The target is a KEOPS complex Pcc1-like subunit from Halobacteria: MAITSDNDPEPTTTAVVTIRIPCDTDSDLVTNAEERLSRAEDIDTVTIDDLHGIAPKLSATTITVGITIRWTTTMTDAQVRRRLAEVPGLESIKRIG

The starting design is an 89-residue minibinder: PPIYEYYVIYFDKDGKLLDYMEAENGPEDILKGKTKDTKYILLVRYNMNTDDEAVATWYDANGNEIEVDTSQIDASSLGSALVEIGKLQ

Here is the predicted structure of the unmutated complex.
């Protein structure tokens, strides 16, 4: 019989964010950004989907990336913004969704 | 007075890193390190006296300035090249 699998919507967010990564790191910039993003509370996984921009400087490089976050629970937009603000080096959220 | 250093990064048709080098004479050197596999060339100018954003310009394999959609470039390749360039500075 049909058990309606309906809308248990995944607790996922897509976003475009700008992250500043200091030049004293030895890790790849994308890997570093993933590590930084993963430090926000309640994140299950984070994926960098694409590169939107990159702004190198002597002290740091700022990258703008499209990301997909799977949260451990359902999040409101305000909760998403608060969690992303916890990301080390996050400079801006250009778009959610 | 500003002191500029230029670096060039070479990418293949899939946006994967091929090579990078310092362009000692600036834009005149953008073709010196290309190979037959080169599709995109990124020239990056750093101001060595300030922490201003570097100026980046894309070129095709013939040296013509172009616009490149960043989705055509492998982000890990570009990030790796920039990290390595930073070690040269």
């Amino acid at each position: 019989m049909a058990i309606t699998s309906d809308n248990d919507p995944e607790p996922t967010t897509t976003a475009v964010v700008t992250i500043r990564i200091p030049c004293d790191t030895d890790s790849d910039l994308v890997t570093n950004a993933e590590e930084r993003l993963s430090r926000a509370e309640d994140i299950d996984t984070v994926t960098i989907d694409d590169l939107h921009g990159i702004a190198p400087k002597l002290s740091a490089t700022t990258i703008t990336v499209g990301i997909t976050i799977r949260w451990t629970t359902t999040m409101t937009d305000a909760q998403v913004r608060r969690r992303l603000a916890e990301v080390p080096g996050l400079e801006s959220i250009k778009r959610i969704g | 007075p500003p002191i500029y250093e230029y670096y060039v990064i070479y990418f293949d048709k899939d946006g994967k890193l091929l090579d990078y080098m310092e362009a000692e004479n600036g834009p005149e050197d953008i073709l010196k390190g290309k190979t037959k596999d080169t599709k995109y060339i990124l020239l990056v100018r750093y101001n060595m006296n300030t922490d201003d954003e570097a100026v980046a310009t894309w070129y095709d394999a013939n040296g013509n300035e172009i616009e490149v959609d960043t989705s055509q470039i492998d982000a890990s390749s570009l990030g790796s090249a920039l990290v390595e360039i930073g070690k040269l500075q």

The site centres on a target strand running from Leu51 to Pro56, followed by a loop carrying Lys57, Leu58 and Ser59. Nearby, another target loop leads through Asp28 into a helix that begins at Leu29. The starting binder meets this surface with its third strand, its loops and its second helix.

All structures and outcomes here come from computation, not from experiment. Each design makes one or two replacements in the best binder so far, the incumbent, and is compared with it.

## Design 1: M48E and G79S

The affinity of the M48E, G79S variant is estimated to be lower than the incumbent's. In the starting binder, loop residue Met48 rests against the target's Leu58, while Gly79, in the second helix, grazes the target's Asp28 and Leu29. The variant cannot be placed reliably on the target. A charge beside leucine could be costly, as could a side chain where glycine had none, but the pair does not separate these effects.

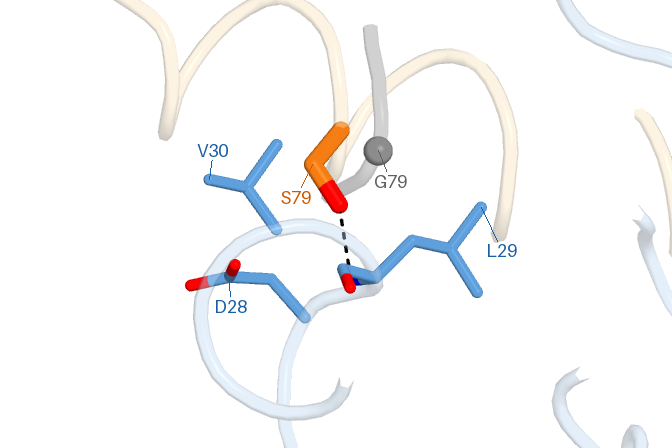
G79S near target Asp28, Leu29 and Val30, with the old residue in gray, the new one in orange and the target's residues in blue. These views use one predicted model apiece and draw its polar contacts as dashes; the discussion ignores those that don't recur across predictions.

## Design 2: M48V

The binder bearing M48V underperforms the incumbent in the prediction, and its position on the target is uncertain. Valine is hydrophobic like methionine, but short and branched, so it may fail to reach the target's Leu58. Met48 stays.

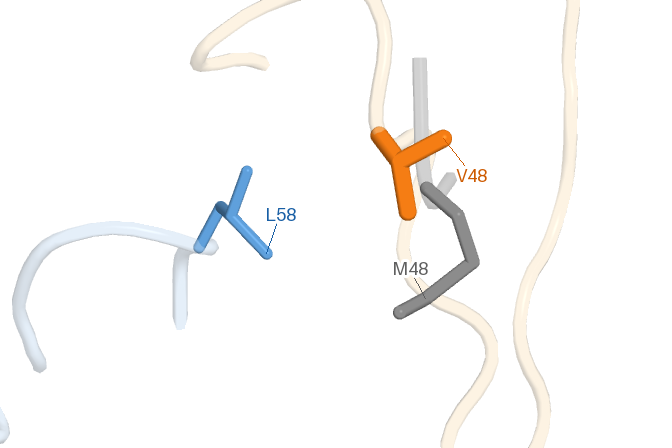
M48V beside the target's Leu58.

## Design 3: E53H

A quick look at E53H: it seems to hurt predicted binding. The binder's Glu53 sits in a loop and lies against Ala55 on the target strand. No dependable complex emerges with histidine, whose rigid ring may fit this spot less comfortably than glutamate's flexible chain.

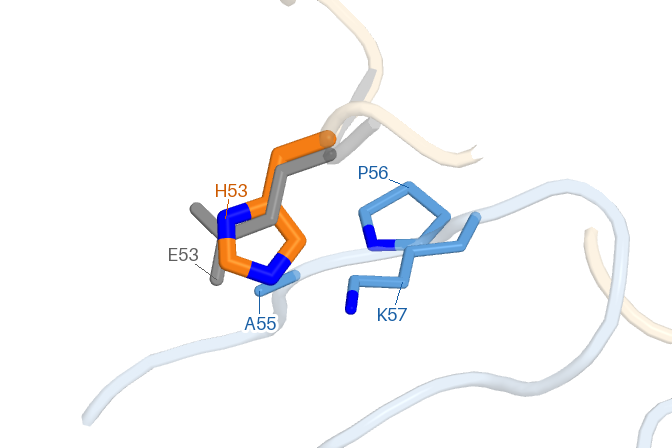
E53H with target Ala55, Pro56 and Lys57.

## Design 4: G79S and S80K

I'd call G79S with S80K a loser for predicted binding. Both positions are in the binder's second helix, where Gly79 brushes the target's Asp28 and Leu29, and Ser80 only just reaches Asp28. Lysine might be expected to pair with that aspartate, but there is no trustworthy arrangement to inspect. G79S also appears in design 1, which casts suspicion on it without isolating it.

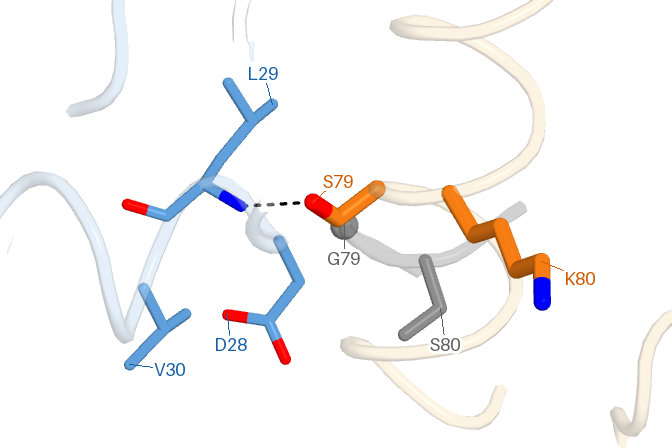
G79S and S80K near target Asp28, Leu29 and Val30.

## Design 5: T70L

The T70L variant is predicted to bind the target more strongly than the incumbent. Thr70, in a binder loop, forms a hydrogen bond to the backbone of the target's Leu51. Leucine gives up that bond and instead settles against the target's Leu51 and Gly53.

Covering this patch with a larger nonpolar side chain is apparently worth more than the hydrogen bond, perhaps because water can satisfy an exposed backbone just as well. T70L is carried forward.

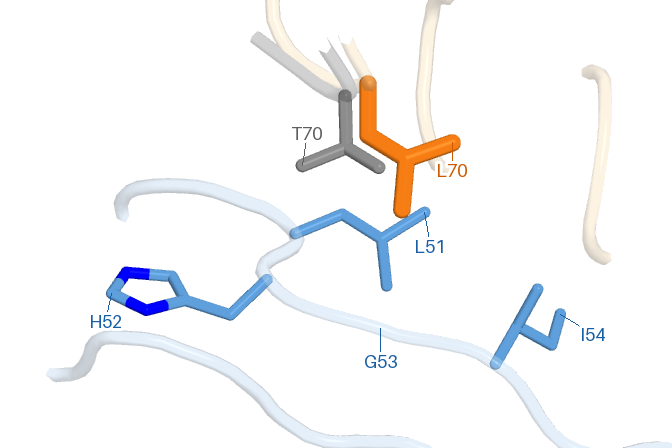
T70L along the target strand from Leu51 to Ile54.

## Design 6: D51L

Next is D51L. Predicted affinity for the target: much worse. The binder's Asp51 reaches from its loop to lie against the target's Lys57 and Ser59, hydrogen bonding to the backbone of Leu58 and Ser59 and to the Ser59 side chain. Leucine is similar in shape but its side chain can make none of those bonds, which probably explains why the variant finds no convincing fit.

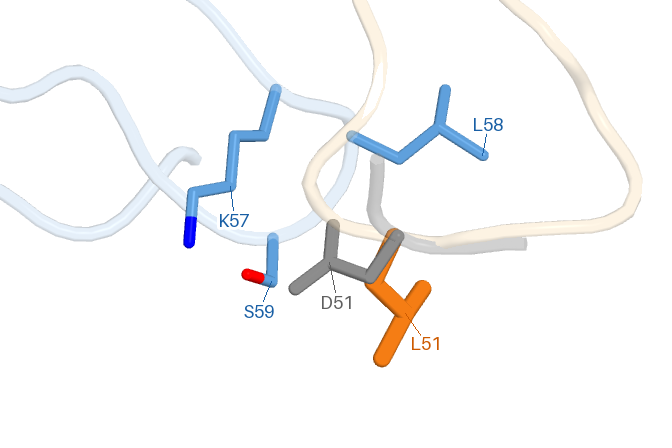
D51L, laid onto the earlier design's pose, with target Lys57, Leu58 and Ser59.

## Design 7: S76R

The S76R variant's affinity is estimated to be far higher than the incumbent's. Ser76, in the binder's second helix, hardly reaches the target's Asp28 and Val30. Arginine spans the gap, forming salt bridges with the target's Asp28 and Glu34, leaning on Val30 and hydrogen bonding to Thr31.

The chemistry looks well matched: a long stem for the valine, and a positive tip rich in hydrogen bond donors for the acidic and polar groups around it. S76R joins T70L in the incumbent.

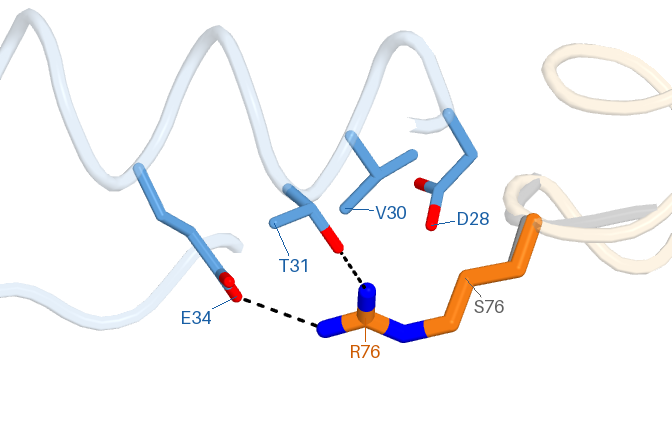
S76R with target Asp28, Val30, Thr31 and Glu34.

## Design 8: Y46I and A54Y

The binder bearing Y46I and A54Y falls far short of the incumbent in the prediction. Tyr46, on the binder's third strand, covers the target's Pro56, Lys57 and Leu58. The binder's loop residue Ala54 nestles against that same proline, and their backbones share a hydrogen bond. The variant has no well-defined placement. Isoleucine may leave a hollow, the new tyrosine may crowd a tight spot, or both.

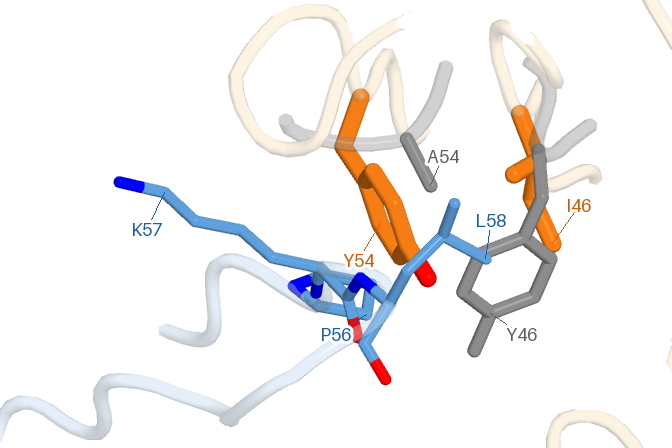
A54Y and Y46I beside target Pro56, Lys57 and Leu58.

## Design 9: A54I and V83H

A quick pass on A54I with V83H: the pair seems to hurt modelled binding badly. Isoleucine adds branched bulk where the binder's Ala54 meets the target's Pro56. Histidine puts a polar ring in the second helix, where Val83 touches the target's Asp28 and Leu29. Either could be responsible, and the complex is too uncertain to say more.

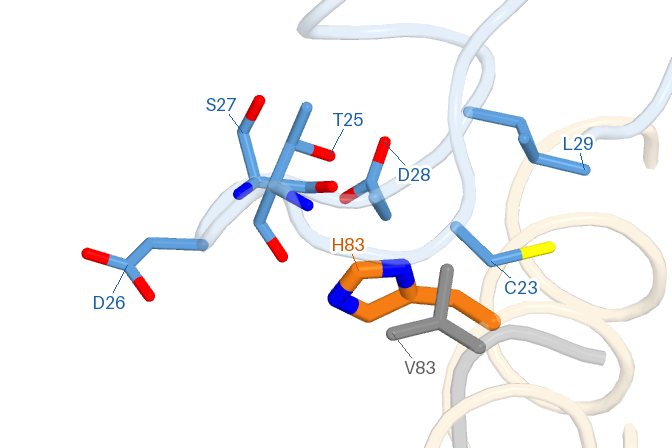
V83H near target Cys23 and the stretch from Thr25 to Leu29.

## Design 10: L70R and R76G

I'd call L70R with R76G a heavy loser for predicted binding. The binder gives up the leucine that covers the target's Leu51 and Gly53, along with the arginine that bridges to Asp28 and Glu34, and no reliable arrangement results. Each of those residues helped when introduced alone, so both losses plausibly matter, though their shares are unknown.

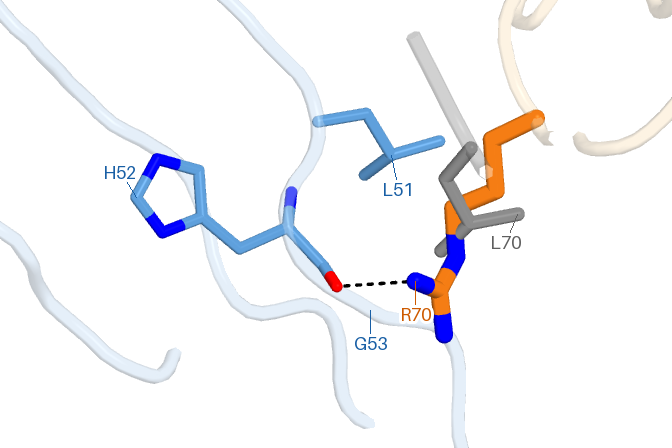
L70R beside target Leu51, His52 and Gly53.

## Design 11: E53V

The E53V variant is predicted to bind far less strongly than the incumbent. It cannot be positioned with confidence, so the fate of the contact with the target's Ala55 is unclear. Valine branches right next to the backbone. Taken with the histidine result, this suggests that the binder's loop needs a longer, more pliable side chain here.

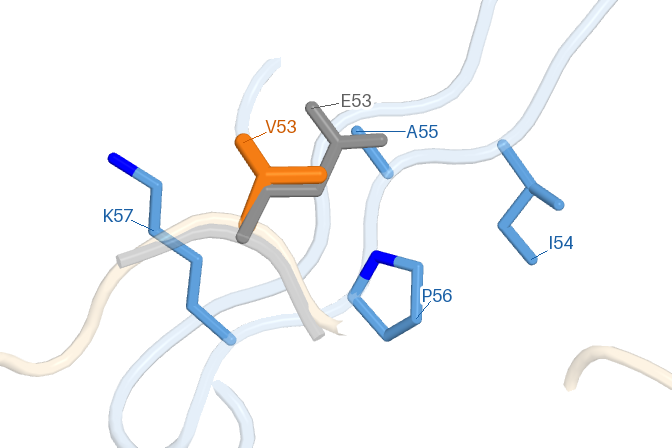
E53V with the target stretch from Ile54 to Lys57.

## Design 12: L70Q

Next is L70Q. Computed affinity: sharply reduced. The binder's Gln70 loses leucine's contacts with the target's Leu51 and Gly53, and merely skims His52. Glutamine is long enough for the job but ends in a polar amide, which supports the idea that this patch rewards hydrophobic character more than size.

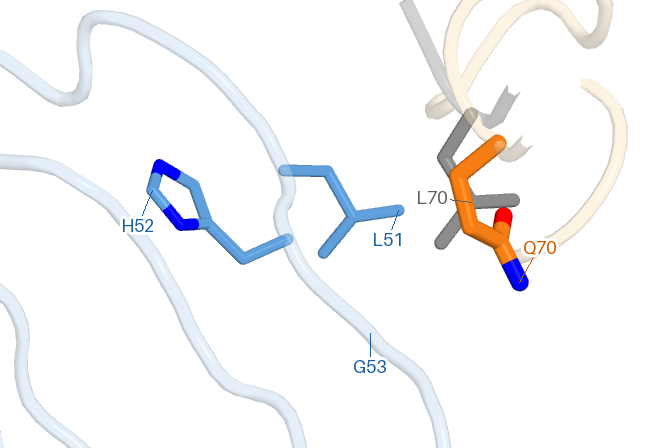
L70Q with target Leu51, His52 and Gly53.

## Design 13: G79R

The G79R variant's affinity is estimated to be far below the incumbent's. The binder's Gly79 has only glancing contact with the target's Asp28 and Leu29, yet arginine leaves the complex without a settled geometry. Glycine may be valuable for the room it leaves, letting the helix approach closely. That reading also fits the two designs containing G79S.

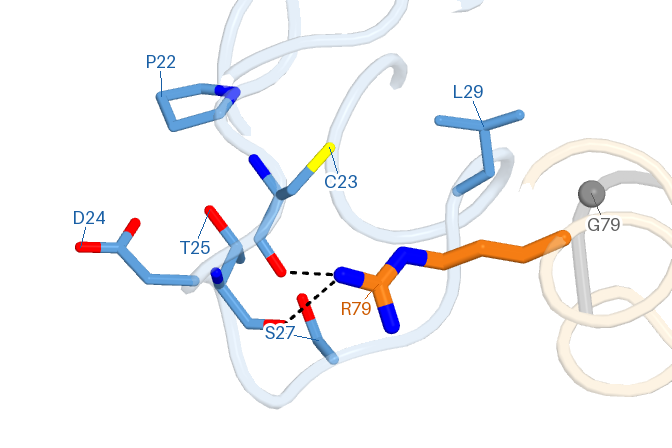
G79R with target residues including Cys23, Asp24, Thr25 and Leu29.

## Design 14: A54M

The binder bearing A54M greatly underperforms the incumbent in the calculation, and no clear binding mode appears. Here the binder's position 54 changes alone, and even a flexible hydrophobic chain is poorly tolerated. Extra bulk probably pushes the backbone away from its hydrogen bond with the target's Pro56, consistent with the designs that place tyrosine or isoleucine here.

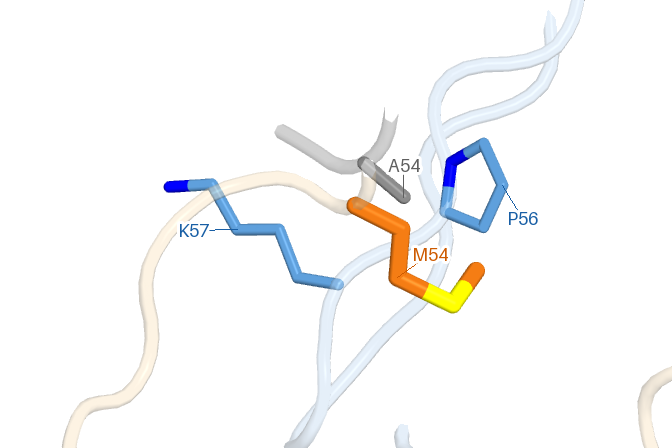
A54M beside target Pro56 and Lys57.

## Design 15: E53Q

A quick look at E53Q: it seems neutral for predicted binding. The binder's Gln53 lies against the target's Ala55 just as glutamate does. The replacement keeps the shape and removes the charge, so the negative charge appears dispensable. With nothing gained, the incumbent keeps Glu53.

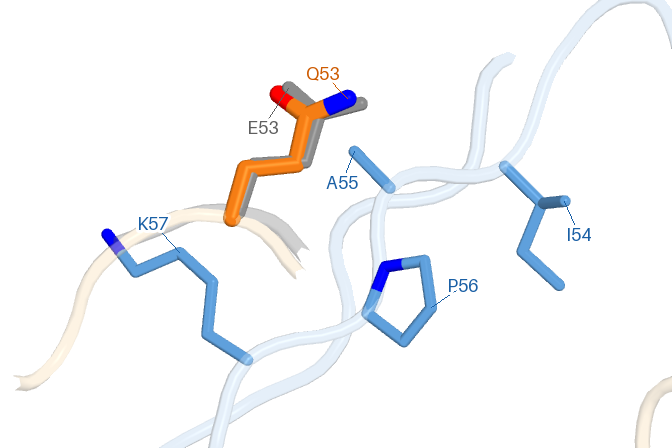
E53Q with target Ile54, Ala55, Pro56 and Lys57.

## Design 16: A56L and S80R

I'd call A56L with S80R a winner for predicted binding. Ala56, on the binder's fourth strand, has no consistent contact with the target, whereas leucine reaches the target's Pro56. In the second helix, Ser80 only grazes the target's Asp28, whereas arginine lies along it and hydrogen bonds to the backbone of Asp26. The binder's Glu53 also picks up a contact with the target's Lys57.

Both replacements extend a short side chain toward nearby target surface, and neither can be credited alone. Both are carried forward.

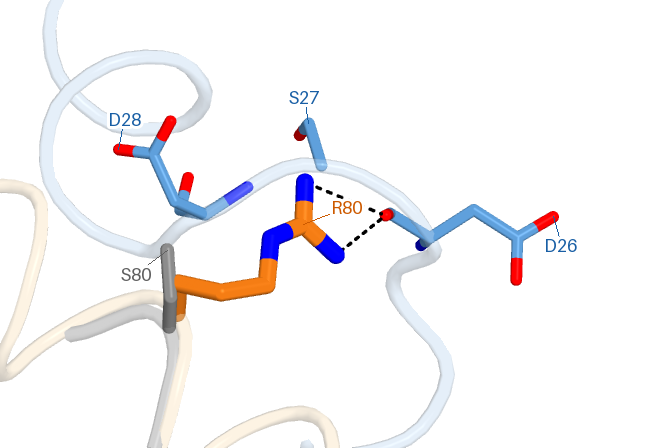
S80R beside target Asp26, Ser27 and Asp28.

## Design 17: D52W and V83N

The variant with D52W and V83N is expected to bind much less strongly than the incumbent. The binder's loop residue Asp52 sits at the fringe of the target's Pro56 and Lys57, while Val83 presses against the target's Leu29. The variant's placement is unresolved. Tryptophan could disturb the loop holding the binder's Asp51 and Ala54, and asparagine is a poor partner for leucine, but the effects cannot be separated.

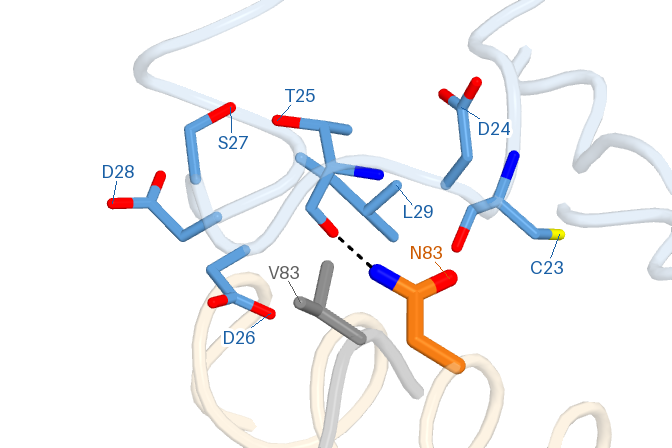
V83N with the target stretch from Cys23 to Leu29.

## Design 18: R80K and V83T

Next are R80K and V83T. Predicted affinity: maintained. The binder's Lys80 loses the hydrogen bond to the target's Asp26 and scarcely meets Asp28. Thr83 trades valine's nonpolar contact with the target's Leu29 for a hydrogen bond to its backbone, and rests against Asp28. Elsewhere, the binder's Ala75 loses contact with the target's Leu51, and Arg76 loses its salt bridge to Asp28.

Threonine's new contacts may offset some of these losses, but the contacts do not fully explain the tie. The incumbent stays.

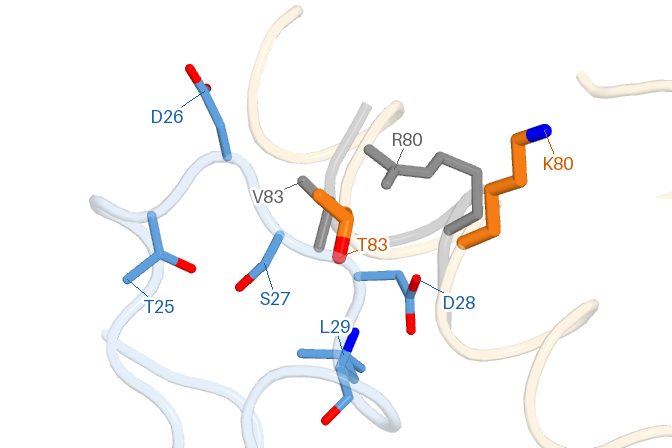
V83T and R80K with the target stretch from Thr25 to Leu29.

## Design 19: E53R

The E53R variant's affinity is estimated to be close to the incumbent's. The binder's Arg53 keeps glutamate's contacts with the target's Ala55 and Lys57 despite the reversed charge. Glutamate, glutamine and arginine share a flexible stem of at least two methylene groups, which histidine and valine lack, so that stem is probably what counts. Glu53 is retained.

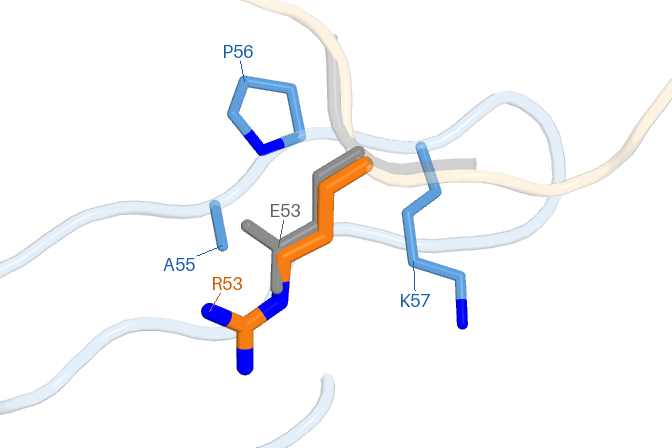
E53R beside target Ala55, Pro56 and Lys57.

## The resulting binder

The best design overall carries T70L, S76R, A56L and S80R: PPIYEYYVIYFDKDGKLLDYMEAENGPEDILKGKTKDTKYILLVRYNMNTDDEAVLTWYDANGNEIEVDLSQIDARSLGRALVEIGKLQ

It is predicted to bind far better than the starting design, and its interface is modelled with confidence.

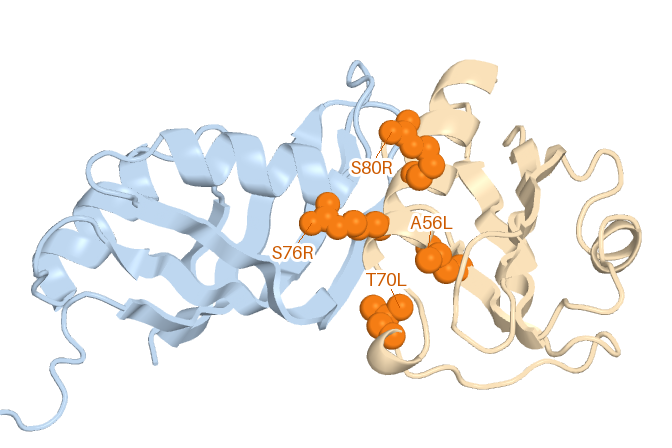
The whole final complex, with the target in pale blue, the binder in pale orange and the side chains that differ from the start as orange spheres.

## What this target wants

Along the target's strand and the loop after it, the predictions favor hydrophobic cover. The binder's Leu70 and Ala75 meet the target's Leu51, and its Leu78 and Leu82 meet Ile54. The target's Pro56 is surrounded by the binder's Tyr46, Ala54, Leu56 and Leu82, while Tyr46 and the long Met48 reach Leu58. Of these binder positions, 48, 54 and 70 are tested by single replacements; the rest are supported by modelled contacts or paired changes.

At either end of the site, the predictions favor specific polar partners. The binder's Asp51 hydrogen bonds to the target's Leu58 and Ser59, and Arg76 engages the acidic Asp28 and Glu34. Arg80 and Val83 complete the contact around the target's Asp26, Asp28 and Leu29, although lysine and threonine together do about as well. Binder position 53 appears to want a long, flexible side chain of any charge.

The predictions argue against bulk at binder positions 54 and 79, where alanine and glycine seem to allow a close approach. They also disfavor valine at 48, valine or histidine at 53, a polar residue at 70, and trading the hydrogen bonds of Asp51 for a nonpolar side chain.